# Designing a minibinder against a tail fibre assembly protein

The target is the Caudovirales tail fibre assembly protein from Enterobacterales, possibly one domain of it.

Target sequence: MKHLKNLKQYTPEIPSLGLDVTYLRDENGNDWYEHQKEYSADTIKVAYDANGIICAFSHDVSMLWPFNLSVIEFSEEDTPKKLSNTGEWLFDGENIIPRQFSQTELEKQAQQDKDQLMVLATKVIAPLQDAKDLGIATEEELTKLKAWVIFRIQTNRVEVSAAPNITWPTYPNI

Starting binder, 63 residues: NKEKLSKEKKKYAKKLKELQEAYQEAEEILGQSNIDDSIKEYWRLFKDYLEKAMKYLKKKLQQ

Co-folded model of the target and the binder:
């Protein structure tokens, strides 16, 4: 099982791929480009950071850019089917496991989701409110305005301290 | 010689398409909320790498 640890940028004595190429080597001095062929073609290659957080994965090792990361290979059987590259999975030194989030982290995530929904709703509402204020809103625009204002009110009332058990308001279909 | 050039251009075009798909994935991931700084850093650096690789392949396809 191939494992290149802590790949860091370096300047090779002979830049075989050219001067414009960024070169990486692991903690034992193994060049990233030269050692890619040592990974099996039928494994999944996983890039993880210093905390074990999985940042990317691919069957094709050349599709990874492991700057300041480590790369280890797993068989498909040892790889979770729901593996993702957005921080939900951890390499613990032996296995790929689901990441556990603290209550503080969960509340931060919920607050970011809430803020994004508030921004979206405000963008939809603004031109509809203008049309209503000028007395030129269509019946369809007034209906849409009411639905999105209700959505925004409900979103604003969400208490992020209830994370991860938050019931988000239903997206308006209009 | 012409056959060899055409086969080489097909290889570059296939690789270019793969890199373009990865670039789009990077943009989708970087646009998400609730992503750790380390994940953002990976995808930002990978996006930069992809831009350089795609520029190189586009130049080869024009030759």

Structures and outcomes alike are computed, not measured: a model predicts each interface and judges binding from it.

## Helix 2 beside C55 and N85

Q: The starting binder is the first working design. A candidate carries E18D on helix 1 and Y42K on helix 2. How does it compare?

A: It underperforms the working design in silico by a wide margin, so the working design stays. There, binder Y42 packs against target C55, A56, W65 and L69, and its side chain hydrogen-bonds to the backbone of W65. E18 sits near target D60, a like charge that E18D preserves. The candidate has no dependable predicted pose, so its new contacts cannot be read. A likely factor is that lysine puts a charge where an aromatic ring lay against mostly nonpolar residues, but the two mutations are not separated.

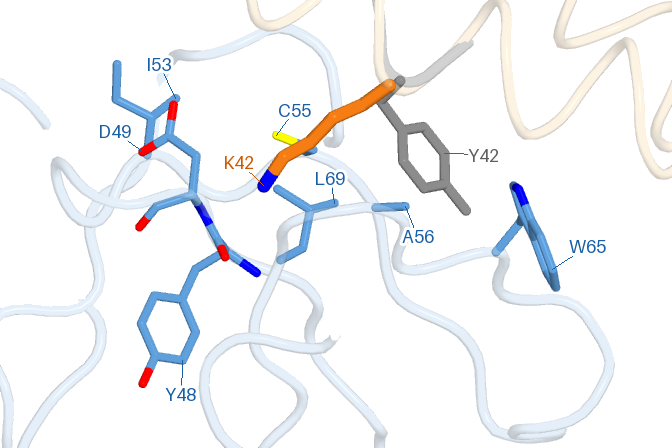
Y42K in orange over the original tyrosine in gray, laid onto the earlier design's pose, with target residues including C55, A56, W65 and L69 in blue. These views use one predicted model apiece and draw its polar contacts as dashes; a bond that most other predictions lack is treated as absent in the text.

Q: Two neighbours on helix 2 both become histidine: Y42H and W43H. What happens?

A: The pair outperforms the working design in silico and becomes the new one. H42 still packs on target C55 and L69 but gives up A56, W65 and the hydrogen bond. H43 keeps its packing on N85 and its hydrogen bond to that residue's backbone, while the bond W43 made to the backbone of C55 goes. Nearby, binder I35 now packs on T86, and S38 loses its hydrogen bond to D49. On balance the contacts are thinner, so they do not explain the predicted gain.

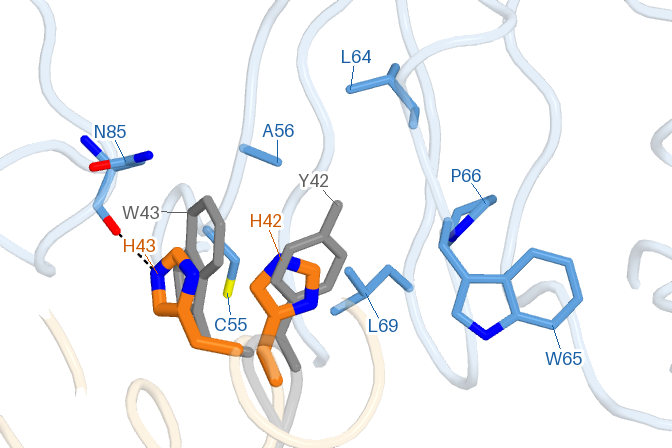
Y42H and W43H beside target residues including C55, L69 and N85.

## Across both helices, from M63 to T86

Q: Four mutations arrive together: E18Y and E25T on helix 1, I39F and Y49L on helix 2. Does the candidate hold up?

A: No; it underperforms in silico, and the drop is large. The working design is kept. In it, E18 packs on target M63 near D60, E25 hydrogen-bonds to N85, I39 packs among I53, C55, T86 and G87, and Y49 packs on W65. The model cannot place the candidate reliably, so none of these can be traced forward. Phenylalanine may be too bulky for the site I39 fills, though any of the four could be responsible.

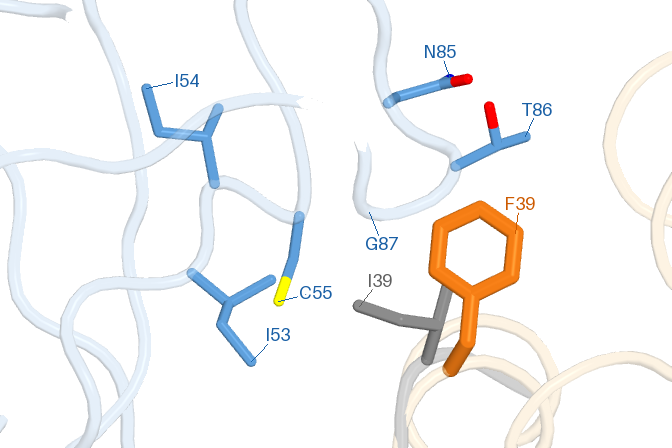
I39F laid onto the earlier design's pose, near target I53, C55, T86 and G87.

Q: Now L19Y on helix 1 joins I39V and L45N on helix 2. Better or worse?

A: This candidate outperforms the working design in silico and replaces it. Y19 keeps the packing L19 had on target M63, and its side chain adds a hydrogen bond to the backbone of S62. V39 holds on to T86 but drops I53, C55 and G87. N45 only grazes W65 and F67, where L45 packed on F67. S38 recovers its hydrogen bond to D49. Tyrosine can both pack and hydrogen-bond, which may help, but the three mutations share the credit.

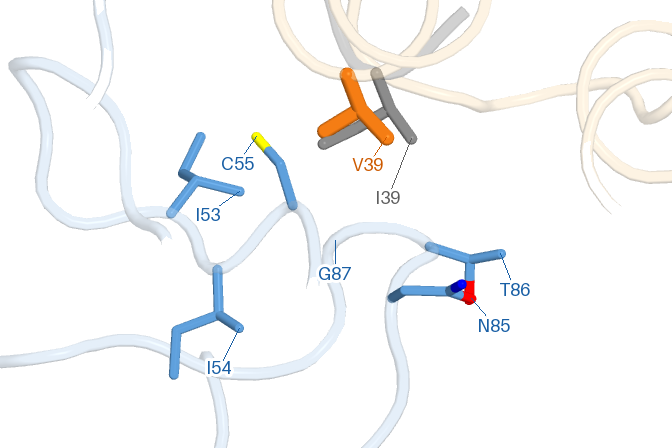
I39V near target I53, C55, T86 and G87.

## The interhelix loop and the W65 surface

Q: S33N sits in the loop between the helices; H42N and Y49H lie on helix 2. What does the trio do?

A: It performs about level with the working design in silico, which therefore stays. N33 makes far more of the loop than S33 did: it packs on target Q112, D113 and Q116, hydrogen-bonds to D113 and Q116, and reaches the backbone of Q112. N42 keeps only C55, losing A56 and L69. H49 still packs on W65, as Y49 did. The loop's gain may be offset by the thinner packing at 42.

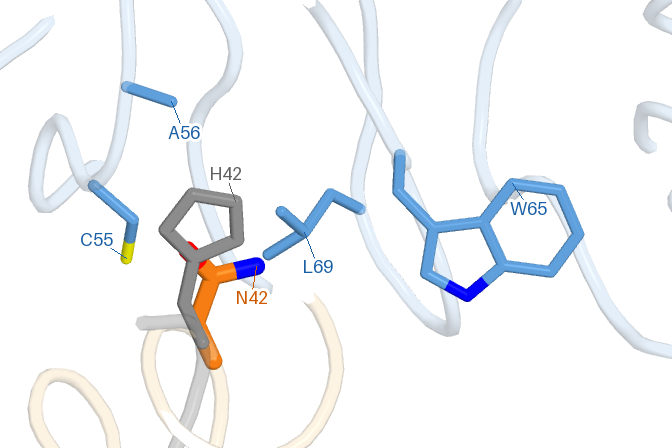
H42N near target C55, A56, W65 and L69.

Q: Next come Y19E on helix 1 and Y49W on helix 2. Do they shift the prediction?

A: Hardly: the candidate matches the working design in silico, and nothing is carried forward. E19 still packs on target M63 but loses the hydrogen bond to the backbone of S62. W49 packs on W65 just as Y49 did. One aromatic ring replacing another plausibly explains why position 49 tolerates the swap.

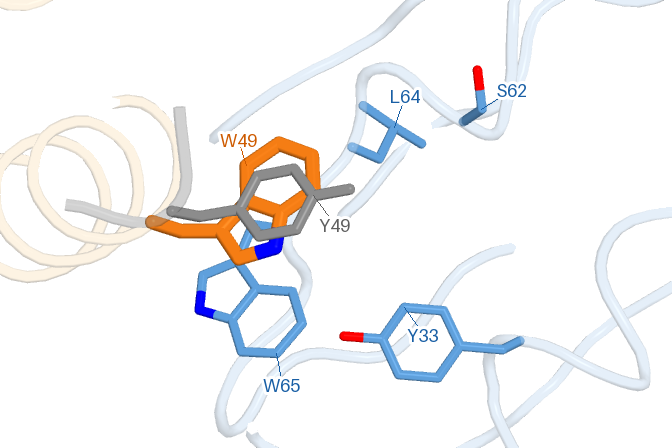
Y49W near target Y33, S62, L64 and W65.

## The D60 corner, M63 and R99

Q: K15N on helix 1 is paired with F46V on helix 2. What is the effect?

A: The candidate underperforms heavily in silico, and the working design stands. K15 forms a salt bridge with target D60 and a hydrogen bond to S62; N15 has no lasting contact. F46 packs on M63 and W65, whereas V46 just brushes W65. E18 loses its packing on M63 and Y19 its bond to S62. New loop and helix 2 contacts, including a salt bridge from binder D37 to target K108, do not compensate. Neutral asparagine cannot pair with D60's charge, and valine is smaller than phenylalanine; either change could contribute.

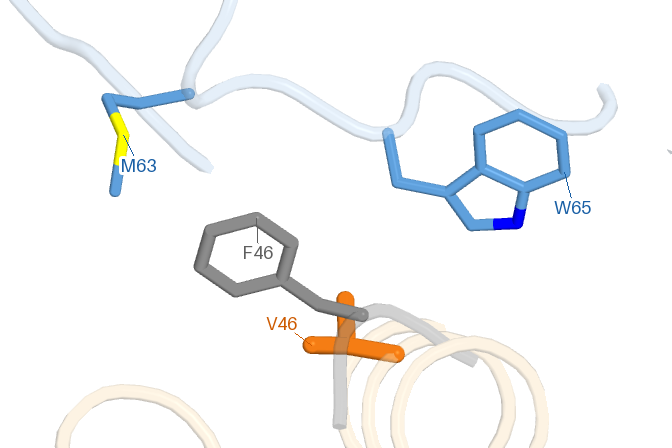
F46V near target M63 and W65.

Q: A22L on helix 1, I35N in the loop and F46Y on helix 2 are tried together. How do they fare?

A: They underperform the working design in silico, so it remains. L22 touches target M63 as lightly as A22 did. N35 only skims T86, on which I35 packed. Y46 still packs on W65, but exchanges its packing on M63 for a hydrogen bond to that residue's backbone. Y19 also loses its bond to S62. Polar asparagine is probably a weaker partner for packing at 35, though the mutations cannot be ranked against each other.

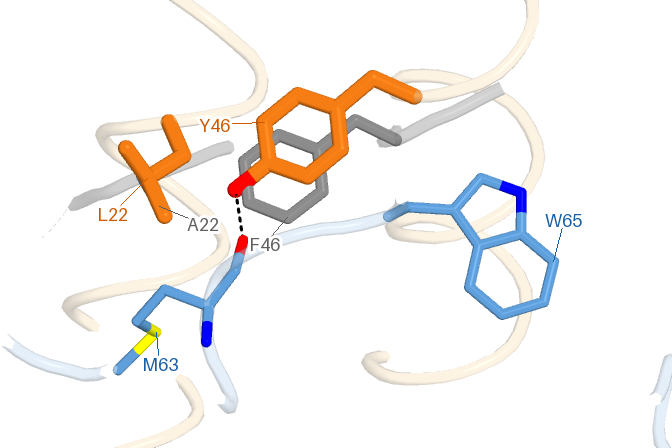
F46Y and A22L near target M63 and W65.

Q: What if two helix 1 glutamates change, as E18D and E25R?

A: In silico the candidate is on a par with the working design, which is retained. D18 still packs on target M63 and no longer sits close to D60. R25 has no steady contact, but E25 had only a faint one with N85. Aspartate is a shorter acid, which may ease the crowding of like charges without adding a new attraction. E18D is tolerated here, so Y42K looks the likelier problem in the first candidate, although the surrounding design has since changed.

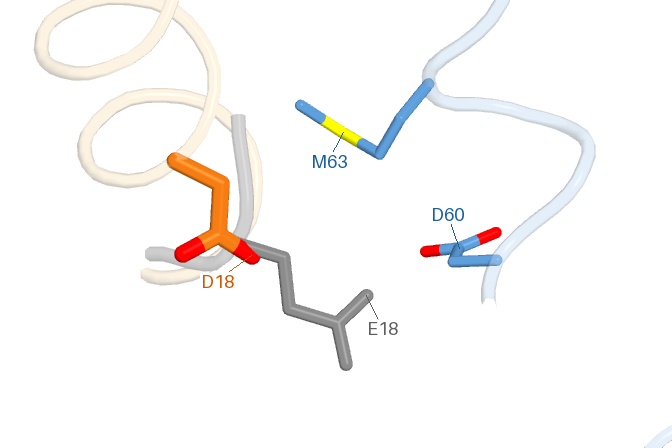
E18D near target D60 and M63.

Q: E18S and A22I on helix 1 come with D36N in the loop. Does the combination help?

A: It does not; it underperforms in silico, and the working design is unchanged. I22 gains packing on target M63, while S18 merely grazes it. N36 gives up D36's salt bridge with R99 for a hydrogen bond to E105. Elsewhere K15 loses its salt bridge with D60, and F46 its packing on M63. Asparagine has no charge to pair with R99, a plausible part of the loss.

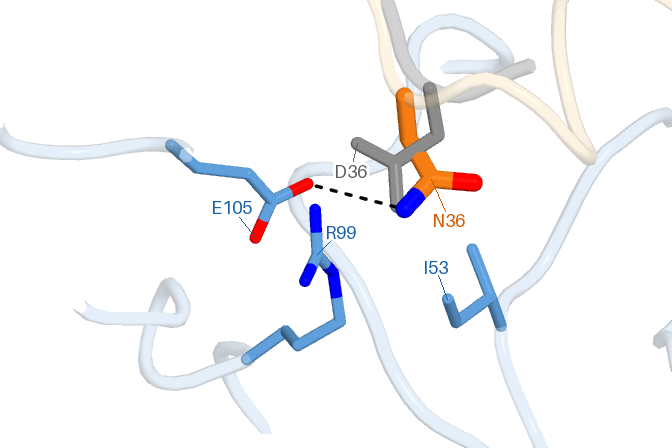
D36N near target I53, R99 and E105.

## The far end of helix 2

Q: E25A on helix 1 is combined with Y49H, A53M and M54F on helix 2. What follows?

A: The candidate outperforms the working design in silico and takes its place. H49 packs on target Y33 as well as W65. M53 lightly touches L17, V21 and Y33, where A53 touched nothing. Two unchanged binder residues also engage: K52 packs on V21 and hydrogen-bonds to T22, and Y56 packs on L17. A25 and F54 make no steady contact. Methionine's longer nonpolar side chain may help this end settle against the target, but no mutation is isolated.

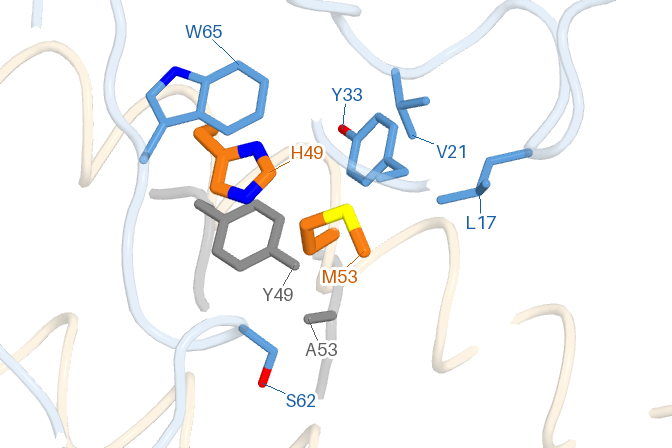
Y49H and A53M near target L17, V21, Y33, S62 and W65.

Q: I29L on helix 1 and V39A and N45L on helix 2 all exchange modest side chains. Is there a difference?

A: No clear one: the candidate equals the working design in silico, and the latter is kept. L29 only skims target N85 and T86, where I29 packed on T86. A39 still packs on T86, and L45 on F67, as their predecessors did. D36 gains packing on G87 and a backbone-to-backbone hydrogen bond with T86, and H43 gains a bond to the backbone of C55, but N34 loses its packing on Q109. Gains and losses may simply cancel.

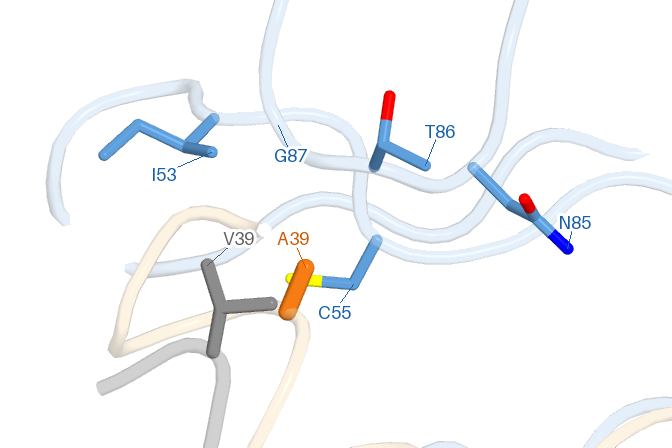
V39A near target I53, C55, N85, T86 and G87.

Q: Y19A on helix 1 is joined by K52G, M53Q and Y56N near the end of helix 2. What is the result?

A: The candidate underperforms in silico by a large margin; the working design stays. All four new residues lack steady contact. That removes Y19 from target M63 and S62, K52 from V21 and T22, M53 from L17, V21 and Y33, and Y56 from L17. H49 also lets go of Y33. Glycine and alanine offer too little side chain to replace what was there, which fits the broad loss.

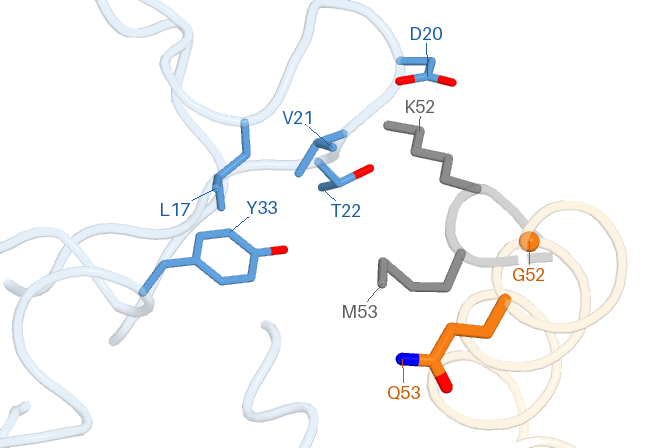
K52G and M53Q near target L17, D20, V21, T22 and Y33.

## The loop, the F46 site and both helix ends

Q: A22L, N34L in the loop, M53G and Y56F form the next candidate. How does it do?

A: It falls far short of the working design in silico and is set aside. N34 hydrogen-bonds to target D113 and to the backbone of Q109, and packs on Q109. L34 packs on K108 and Q109 with no hydrogen bond. G53 and F56 make no steady contact, L22 is no better than A22, and K15 loses both D60 and S62. Leucine's side chain cannot hydrogen-bond, a probable cost in this polar region, but the other losses count too.

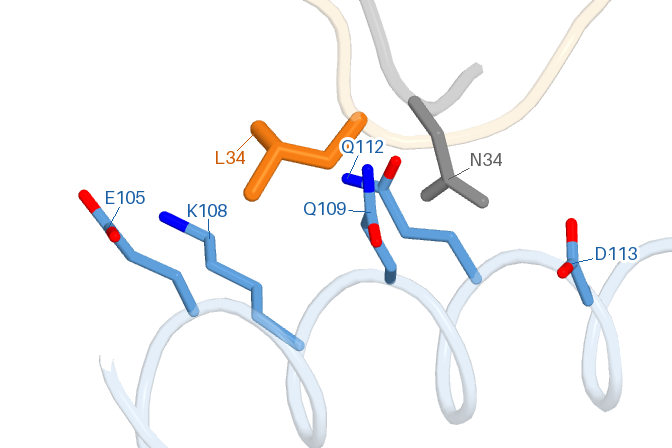
N34L near target E105, K108, Q109, Q112 and D113.

Q: Helix 2 takes F46M and K52Y. Does either side chain find a good substitute?

A: Together they underperform in silico, leaving the working design in place. M46 keeps target W65 but loses M63. Y52 brushes D20 and T22, without K52's packing on V21 or its hydrogen bond to T22. H43 also stops packing on N85. Methionine lacks phenylalanine's flat ring, which may matter beside W65.

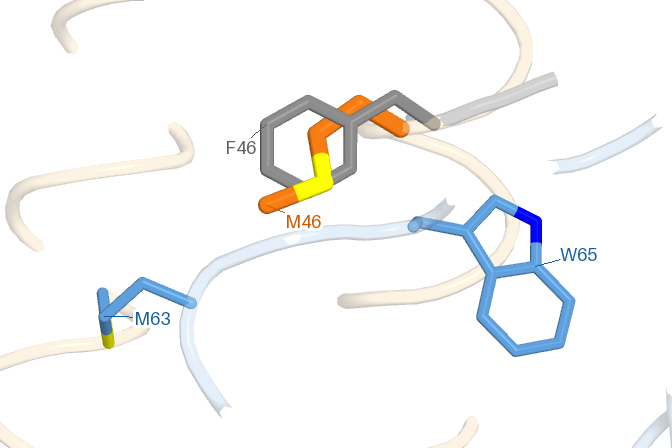
F46M near target M63 and W65.

Q: K15Y, I35R, S38W and M53K span helix 1, the loop and helix 2. What becomes of the interface?

A: The candidate underperforms badly in silico, and the working design holds. R35 keeps packing on target T86 and adds a salt bridge with E88. W38 packs on I53 but forfeits S38's hydrogen bond to D49. Y15 and K53 have no steady contact, so the links from K15 to D60 and S62 vanish. Y19 loses S62, and H49 loses Y33. Uncharged tyrosine cannot replace lysine's salt bridge, one likely reason among several.

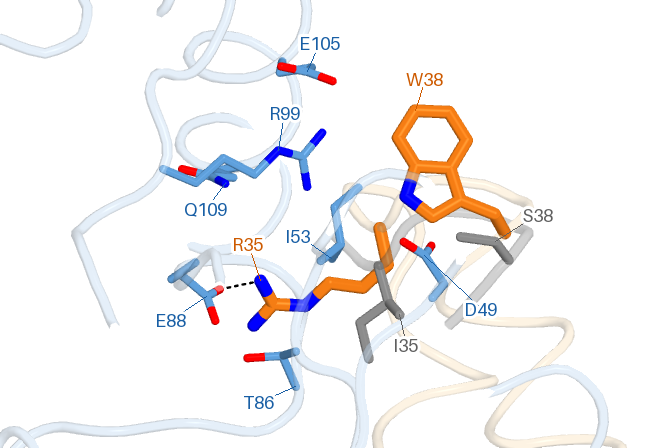
S38W and I35R near target D49, I53, T86, E88, R99 and Q109.

## The design that stands

The best design overall is the candidate that brought in E25A, Y49H, A53M and M54F, on top of the earlier changes at 19, 39, 42, 43 and 45. It is predicted to outperform the starting binder by a large margin.

Best design sequence: NKEKLSKEKKKYAKKLKEYQEAYQAAEEILGQSNIDDSVKEHHRNFKDHLEKMFKYLKKKLQQ

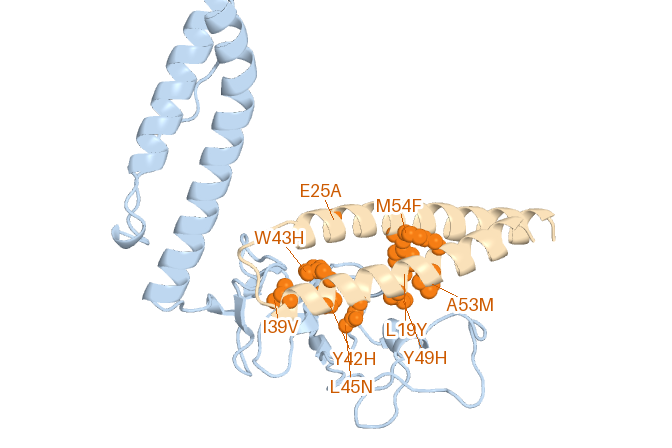
The whole final complex, with the target in pale blue, the binder in pale orange and the side chains that differ from the start as orange spheres.

## What this target wants from a binder

The predictions favor a lysine at binder position 15, facing target D60 and S62; both replacements came in candidates that fell far behind. They favor phenylalanine at 46, against M63 and W65: valine, tyrosine and methionine each appeared in a weaker set. Position 49 wants an aromatic ring on W65, and tyrosine, tryptophan and histidine all serve.

In the loop, asparagine at 34 suits Q109 and D113, aspartate at 36 suits R99, and isoleucine at 35 suits T86. At the end of helix 2, K52, M53 and Y56 together cover L17, V21, T22 and Y33.

Some sites are more forgiving. Position 39 accepts valine or alanine, 45 asparagine or leucine, 42 histidine or asparagine, and 19 tyrosine or glutamate.

The predictions advise against removing the charges at 15 and 36, putting lysine at 42, enlarging 39 to phenylalanine, or stripping the end of helix 2. Since every candidate combined mutations, these are leanings about single positions, not proofs.